# Fitting a helical minibinder to ParG

The site on ParG from Nostocales poses a mixed chemical problem. Its helices present greasy side chains right beside charged ones, and a neighboring loop carries both kinds too. A binder has to cover the former without stranding the latter away from water.

The target sequence: MEEKKKPGRPSTNKDDPVYVRARVPRELHKSFKLACTEDDLVMEDVVRDLIKDWLTRRGKKNSA

The starting 82-residue minibinder: SNGPSLEEELEEVTDDLAEAARLTQRLEDSPDGDEFISILISLVMAVFAALDNAKSDKEAIKALRAIKSDTRDFIAELKAKQ

All structures and changes in binding here are computed, and none has been checked by measurement. Each trial alters the template, meaning the best design so far.

## Trial 1: methionine in place of Phe48

Relative to the template, would this substitution be expected to raise or lower binding?

Prediction: Neither; binding likely stays about the same. Phe48, on the binder's second helix, rests against target Ile51 and Trp54. Methionine keeps Trp54 and trades Ile51 for Leu50, apparently an even hydrophobic exchange. The template keeps phenylalanine.

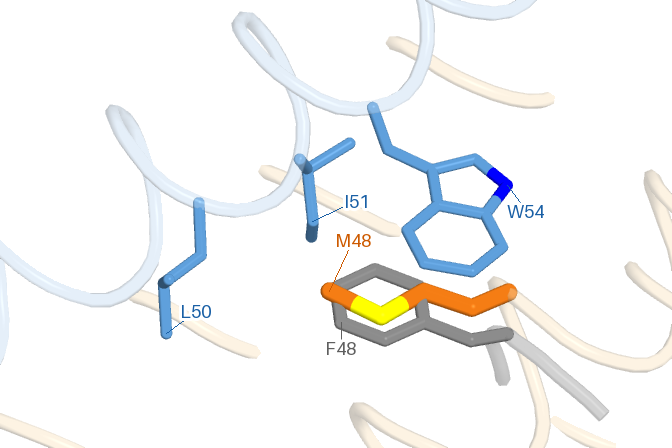
Methionine (orange, new) in place of Phe48 (gray, old), with target Leu50, Ile51 and Trp54 (blue). Only one of the repeated predictions is pictured each time, with dashes for its possible hydrogen bonds; a bond that most other predictions lack is treated as absent in the text.

## Trial 2: aspartate in place of Glu28, threonine in place of Ser38, leucine in place of Asp52

With these substitutions, would you call the result a stronger or weaker binder?

Prediction: Much weaker. In the template, Glu28 touches target Met43, Ser38 hydrogen-bonds to target His29, and Asp52 meets target Trp54. The variant cannot be placed reliably, and no single substitution can be blamed.

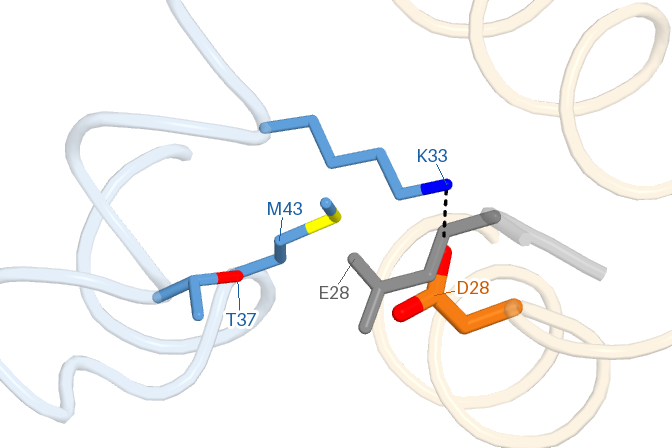
Aspartate in place of Glu28, with target Lys33, Thr37 and Met43.

## Trial 3: arginine in place of Ile39, lysine in place of Leu51, asparagine in place of Glu77

Does this variant weaken or strengthen the association with ParG?

Prediction: Weakens it. Of the replaced residues, only Leu51 makes steady contact, touching target Trp54 and hydrogen-bonding through its backbone to target Arg58. Lysine might repel that arginine, but the variant's geometry is uncertain and the effects are inseparable.

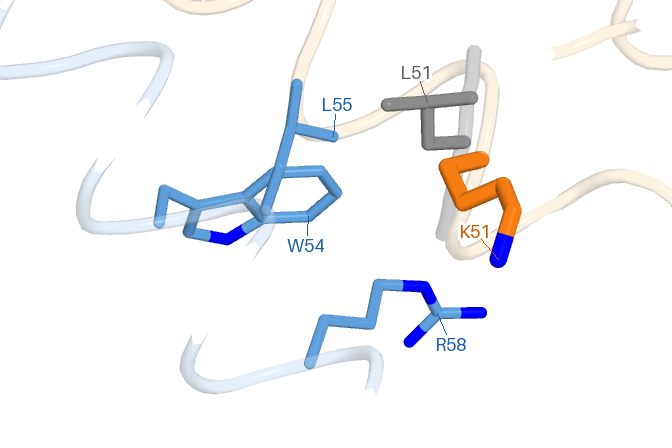
Lysine in place of Leu51, with target Trp54, Leu55 and Arg58.

## Trial 4: glutamate in place of Leu10

Would glutamate here be expected to raise or lower binding?

Prediction: Lower it sharply, most likely. Leu10, on the binder's first helix, lies against target Leu55. No dependable complex emerges, plausibly because a carboxylate is costly to bury against a hydrocarbon.

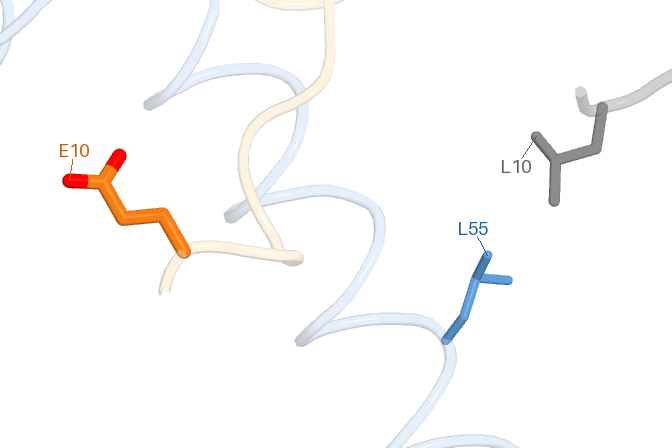
Glutamate in place of Leu10, overlaid on the template's pose, with target Leu55.

## Trial 5: serine in place of Ala18, tryptophan in place of Ile41

Would this pair make a stronger or weaker binder?

Prediction: Far weaker. Binder Ala18 sits against target Glu44 and Arg48, while Ile41 nestles among target Val24, Leu28, His29 and Phe32. Tryptophan may overfill that pocket, though serine could also matter, and the variant's placement is unresolved.

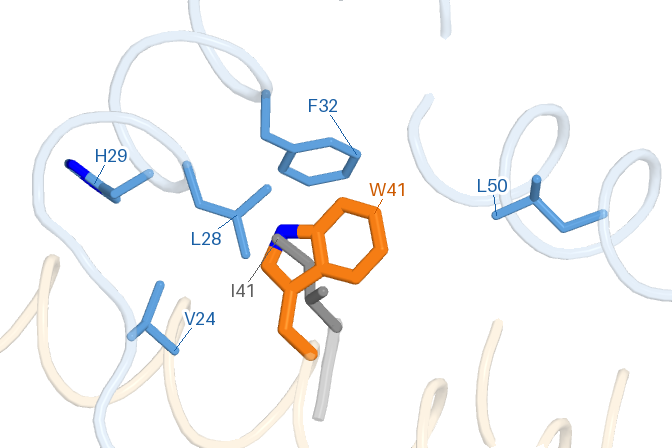
Tryptophan in place of Ile41, with target Val24, Leu28, His29, Phe32 and Leu50.

## Trial 6: valine in place of Gln25, isoleucine in place of Phe48

Do these substitutions weaken or strengthen the association?

Prediction: They weaken it greatly. Binder Gln25 hydrogen-bonds to the backbone of target Leu41 and Met43, which valine's side chain cannot do. Isoleucine also removes the ring beside target Trp54. With no trustworthy structure, either loss could be responsible.

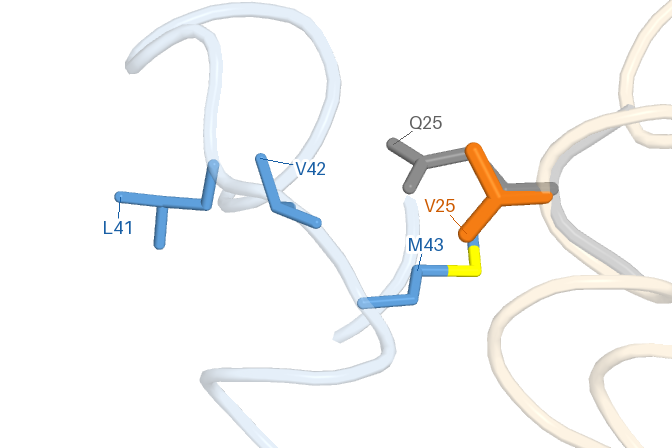
Valine in place of Gln25, overlaid on the template's pose, with target Leu41, Val42 and Met43.

## Trial 7: arginine in place of Ala21

Relative to the template, should arginine raise or lower binding?

Prediction: Lower it, most likely by a lot. Binder Ala21 tucks its methyl group against target Met43 and Val47. The variant finds no clear binding position, suggesting that a long, charged side chain does not fit there.

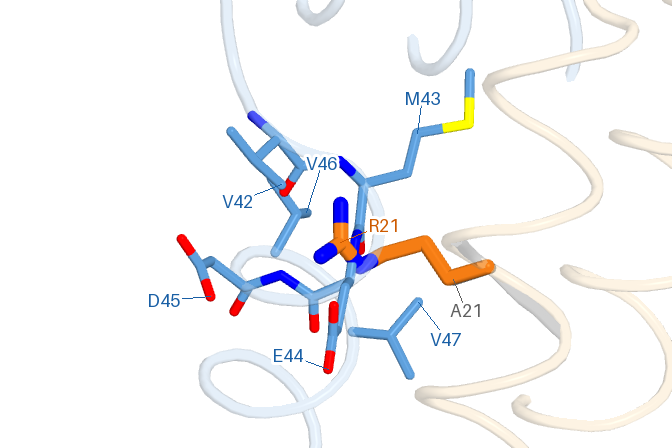
Arginine in place of Ala21, overlaid on the template's pose, with target Val42 through Val47.

## Trial 8: methionine in place of Asp52

Would you call this variant a stronger or weaker binder?

Prediction: Weaker. Binder Asp52 lies against target Trp54. Methionine looks like a reasonable partner for an aromatic ring, but its contacts cannot be assigned, so the decline goes unexplained.

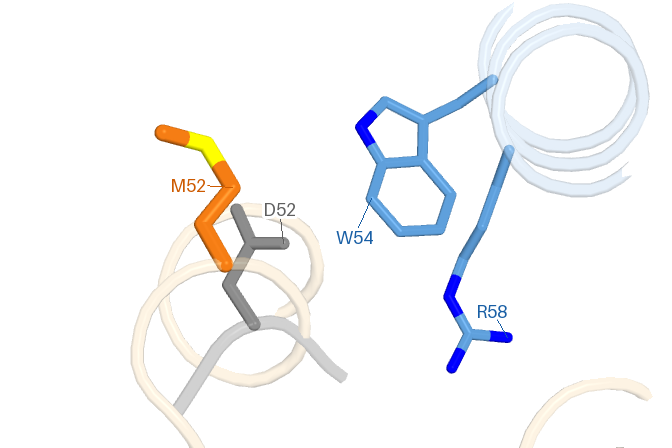
Methionine in place of Asp52, with target Trp54 and Arg58.

## Trial 9: leucine in place of Ile41

Does leucine weaken or strengthen the association?

Prediction: Strengthens it. Leucine keeps target Leu28, His29 and Phe32, though it loses Val24 in this model. Elsewhere, binder Ile39 gains target Tyr19, among other shifts. Moving the side chain's branch outward may suit the pocket without adding bulk. Leucine joins the template.

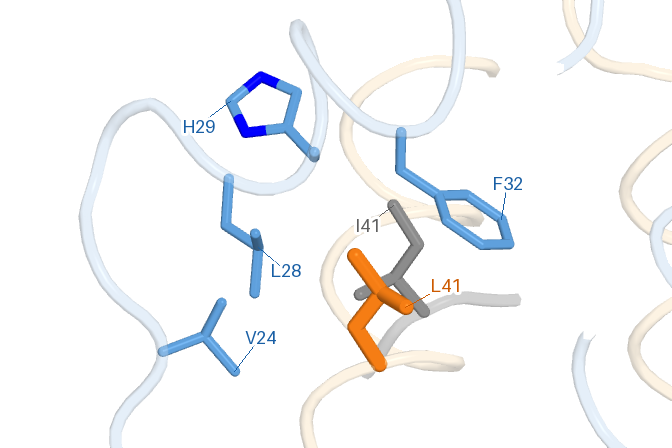
Leucine in place of Ile41, with target Val24, Leu28, His29 and Phe32.

## Trial 10: methionine in place of both Gln25 and Phe48

Would these two methionines be expected to raise or lower binding?

Prediction: Lower it steeply, most likely. The bound arrangement is uncertain, but methionine cannot reproduce Gln25's hydrogen bonds to the backbone of target Leu41 and Met43. Since binder Met48 alone is neutral on the earlier template, suspicion falls on position 25.

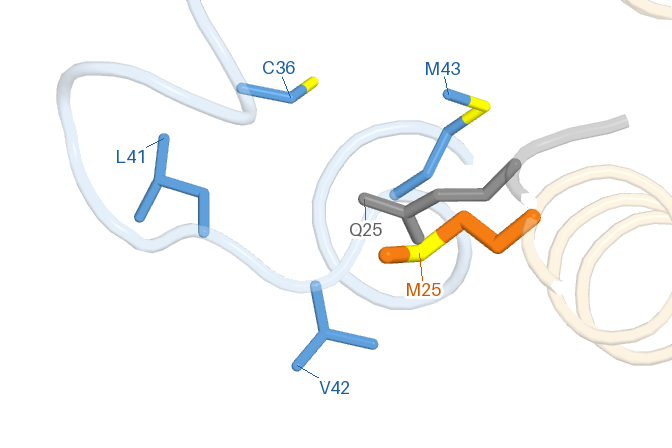
Methionine in place of Gln25, with target Cys36, Leu41, Val42 and Met43.

## Trial 11: proline in place of Asp15, methionine in place of Glu28

With both substitutions made, is the binder stronger or weaker?

Prediction: Stronger. Met28, in a binder loop, keeps the backbone hydrogen bond to target Lys33 and adds contact with target Cys36 and Thr37. Proline gives up Asp15's salt bridge to target Arg48. The new packing may outweigh that loss, although this trial cannot separate the two. Both carry forward.

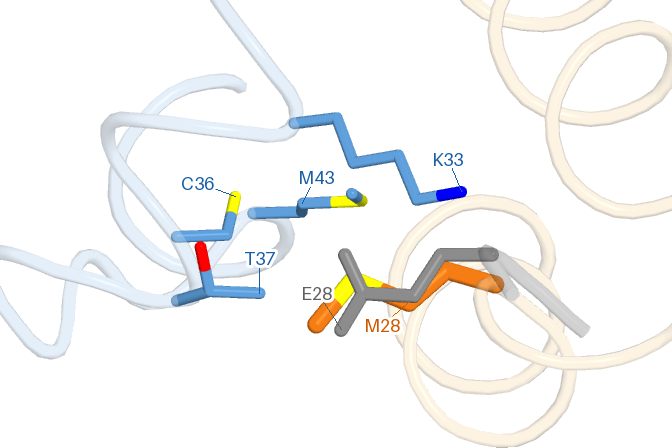
Methionine in place of Glu28, with target Lys33, Cys36, Thr37 and Met43.

## Trial 12: isoleucine in place of Thr14

Does this substitution weaken or strengthen the association?

Prediction: Weakens it considerably. Both side chains touch target Ile51, so the local contact explains little. Binder Glu7 loses its salt bridge to target Arg58, and binder Leu10 and Leu17 leave target Trp54 and Val47, respectively. Despite gains on the second helix, the extra bulk may displace the first.

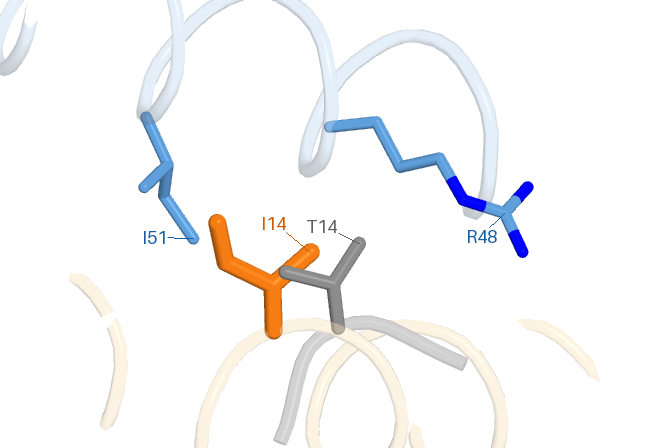
Isoleucine in place of Thr14, with target Arg48 and Ile51.

## Trial 13: isoleucine in place of Thr24, phenylalanine in place of Leu41, serine in place of Asp73

Relative to the template, would this trio raise or lower binding?

Prediction: Lower it substantially, most likely. Binder Thr24 touches target Met43, Asp73 touches target Pro17, and binder Leu41 occupies the pocket beside target Phe32. A ring could crowd that pocket, but three substitutions and no settled structure leave the cause open.

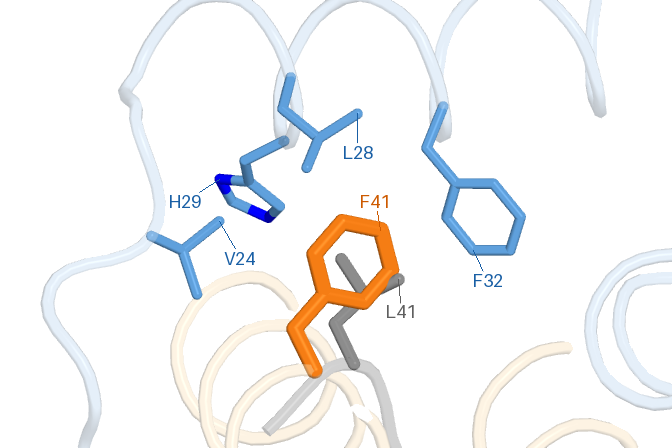
Phenylalanine in place of binder Leu41, with target Val24, Leu28, His29 and Phe32.

## Trial 14: tyrosine in place of Phe48

Would the added hydroxyl make a stronger or weaker binder?

Prediction: Much weaker. Tyrosine keeps target Leu50 and Trp54 and hydrogen-bonds to the Leu50 backbone, but loses target Ile51. Binder Leu10 and Leu17 also lose contacts. The new bond probably fails to repay the cost of burying a hydroxyl and disturbing the packing.

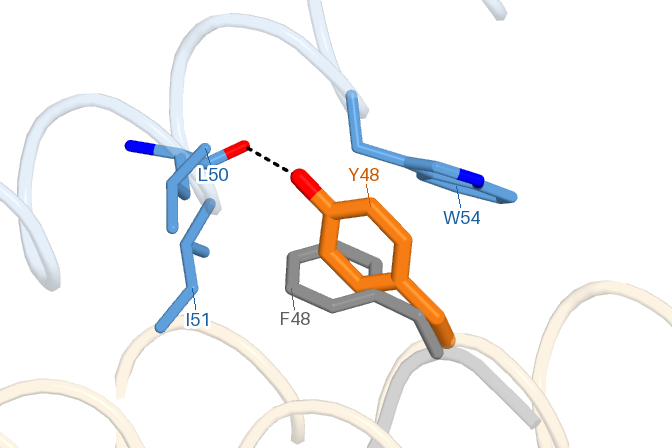
Tyrosine in place of Phe48, with target Leu50, Ile51 and Trp54.

## Trial 15: asparagine in place of Asp34, glutamate in place of Ile39, valine in place of Asn53

Does this combination weaken or strengthen the association?

Prediction: Strengthens it. Asn34 replaces a salt bridge to target Lys33 with a hydrogen bond, and its backbone bonds to target His29. Glu39 trades contact with target Tyr19 for a salt bridge to target Arg21. Val53 reaches target Val18, where asparagine has no steady partner. Each pairing makes chemical sense, but none is tested alone. All three enter the template.

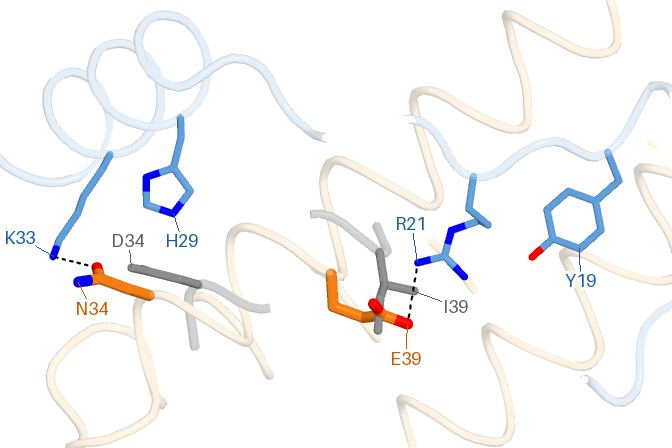
Asparagine in place of Asp34 and glutamate in place of Ile39, with target Tyr19, Arg21, His29 and Lys33.

## Trial 16: glutamate in place of Met28

Would this substitution be expected to raise or lower binding?

Prediction: Lower it sharply, most likely. Methionine lies against target Cys36 and Met43 in this template, whereas glutamate leaves both for target Lys33. With position 28 now isolated, nonpolar packing appears to be what this spot rewards.

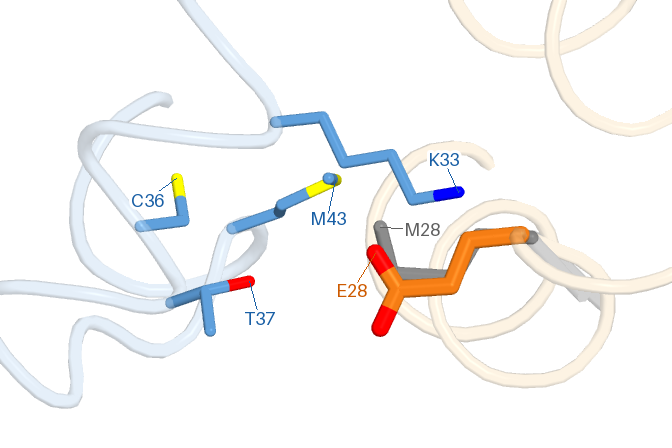
Glutamate in place of Met28, with target Lys33, Cys36, Thr37 and Met43.

## Trial 17: leucine in place of Met28

Would you call the leucine variant a stronger or weaker binder?

Prediction: Weaker. Leucine holds target Met43 but loses Cys36. It costs less than glutamate, suggesting that hydrophobicity helps and that methionine's longer, flexible chain helps further.

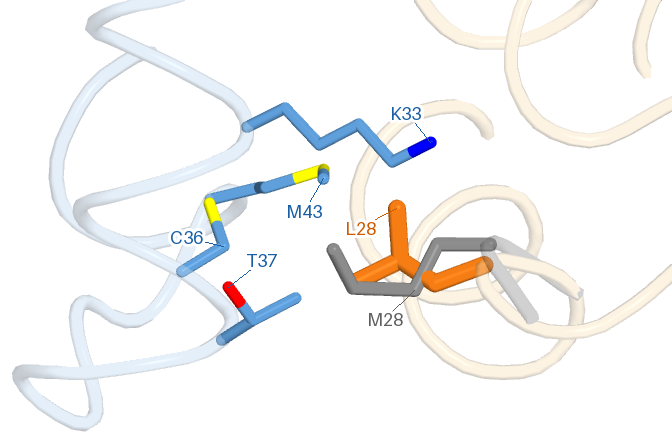
Leucine in place of Met28, with target Lys33, Cys36, Thr37 and Met43.

## Trial 18: phenylalanine in place of Glu39, alanine in place of Leu41, isoleucine in place of Ala63

Does this variant weaken or strengthen the association?

Prediction: Weakens it greatly. Phe39 touches target Arg9 but forfeits the salt bridge to Arg21. Ala41 keeps target Val24 while losing His29 and Phe32. Ile63 meets target Val20 instead of Asp16, Val18 and Tyr19. Lost charge pairing, an underfilled pocket and added bulk could each contribute. The template stands.

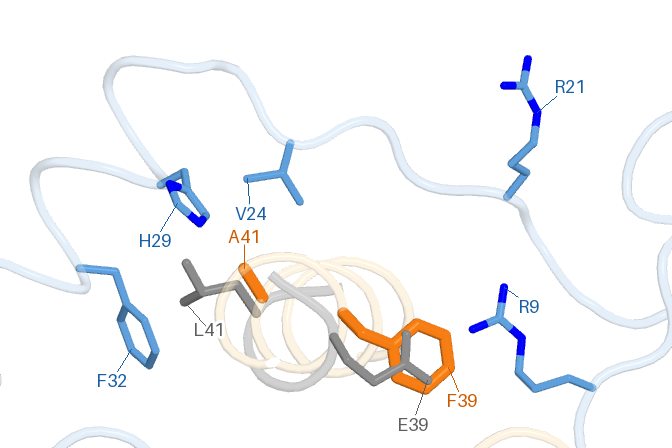
Alanine in place of binder Leu41 and phenylalanine in place of Glu39, with target Arg9, Arg21, Val24, His29 and Phe32.

## The best design in the series

The trial 15 variant ranks highest and is predicted to bind far better than the start. It carries Pro15, Met28, Asn34, Glu39, Leu41 and Val53.

Its sequence: SNGPSLEEELEEVTPDLAEAARLTQRLMDSPDGNEFISELLSLVMAVFAALDVAKSDKEAIKALRAIKSDTRDFIAELKAKQ

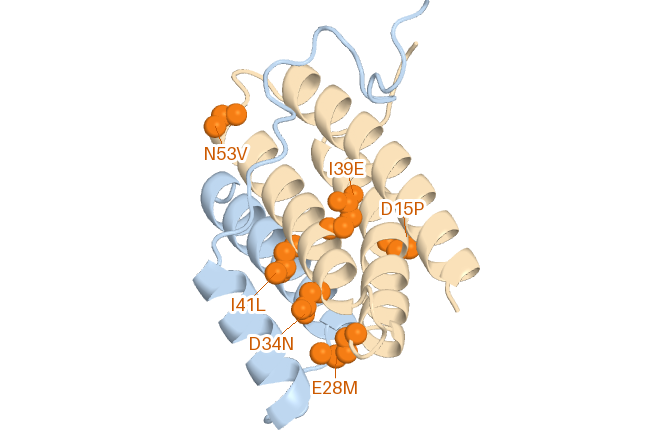
The whole complex, with ParG pale blue, the binder pale orange and side chains that differ from the start as orange spheres.

## What ParG wants from a binder

The predictions favor closely fitted nonpolar side chains against the target's helices. Binder position 41 prefers leucine to isoleucine beside target His29 and Phe32. Variants with aromatics or alanine there fare badly, though always alongside other substitutions. Position 28 favors methionine against target Cys36 and Met43. Position 48 accepts phenylalanine or methionine beside target Trp54, but tyrosine is costly.

On the binder's first helix, the models favor keeping Leu10 greasy, Thr14 and Ala21 small, and Gln25 available to hydrogen-bond with the target backbone. On the second, Asn34, Glu39 and Val53 are favored as a set, offering an amide to target Lys33, a negative charge to Arg21 and a hydrocarbon to Val18.

The predictions argue against glutamate at binder positions 10 and 28 and arginine at 21. They also warn against adding hydrophobicity indiscriminately, since isoleucine at 14 and methionine at 52 each lower expected binding.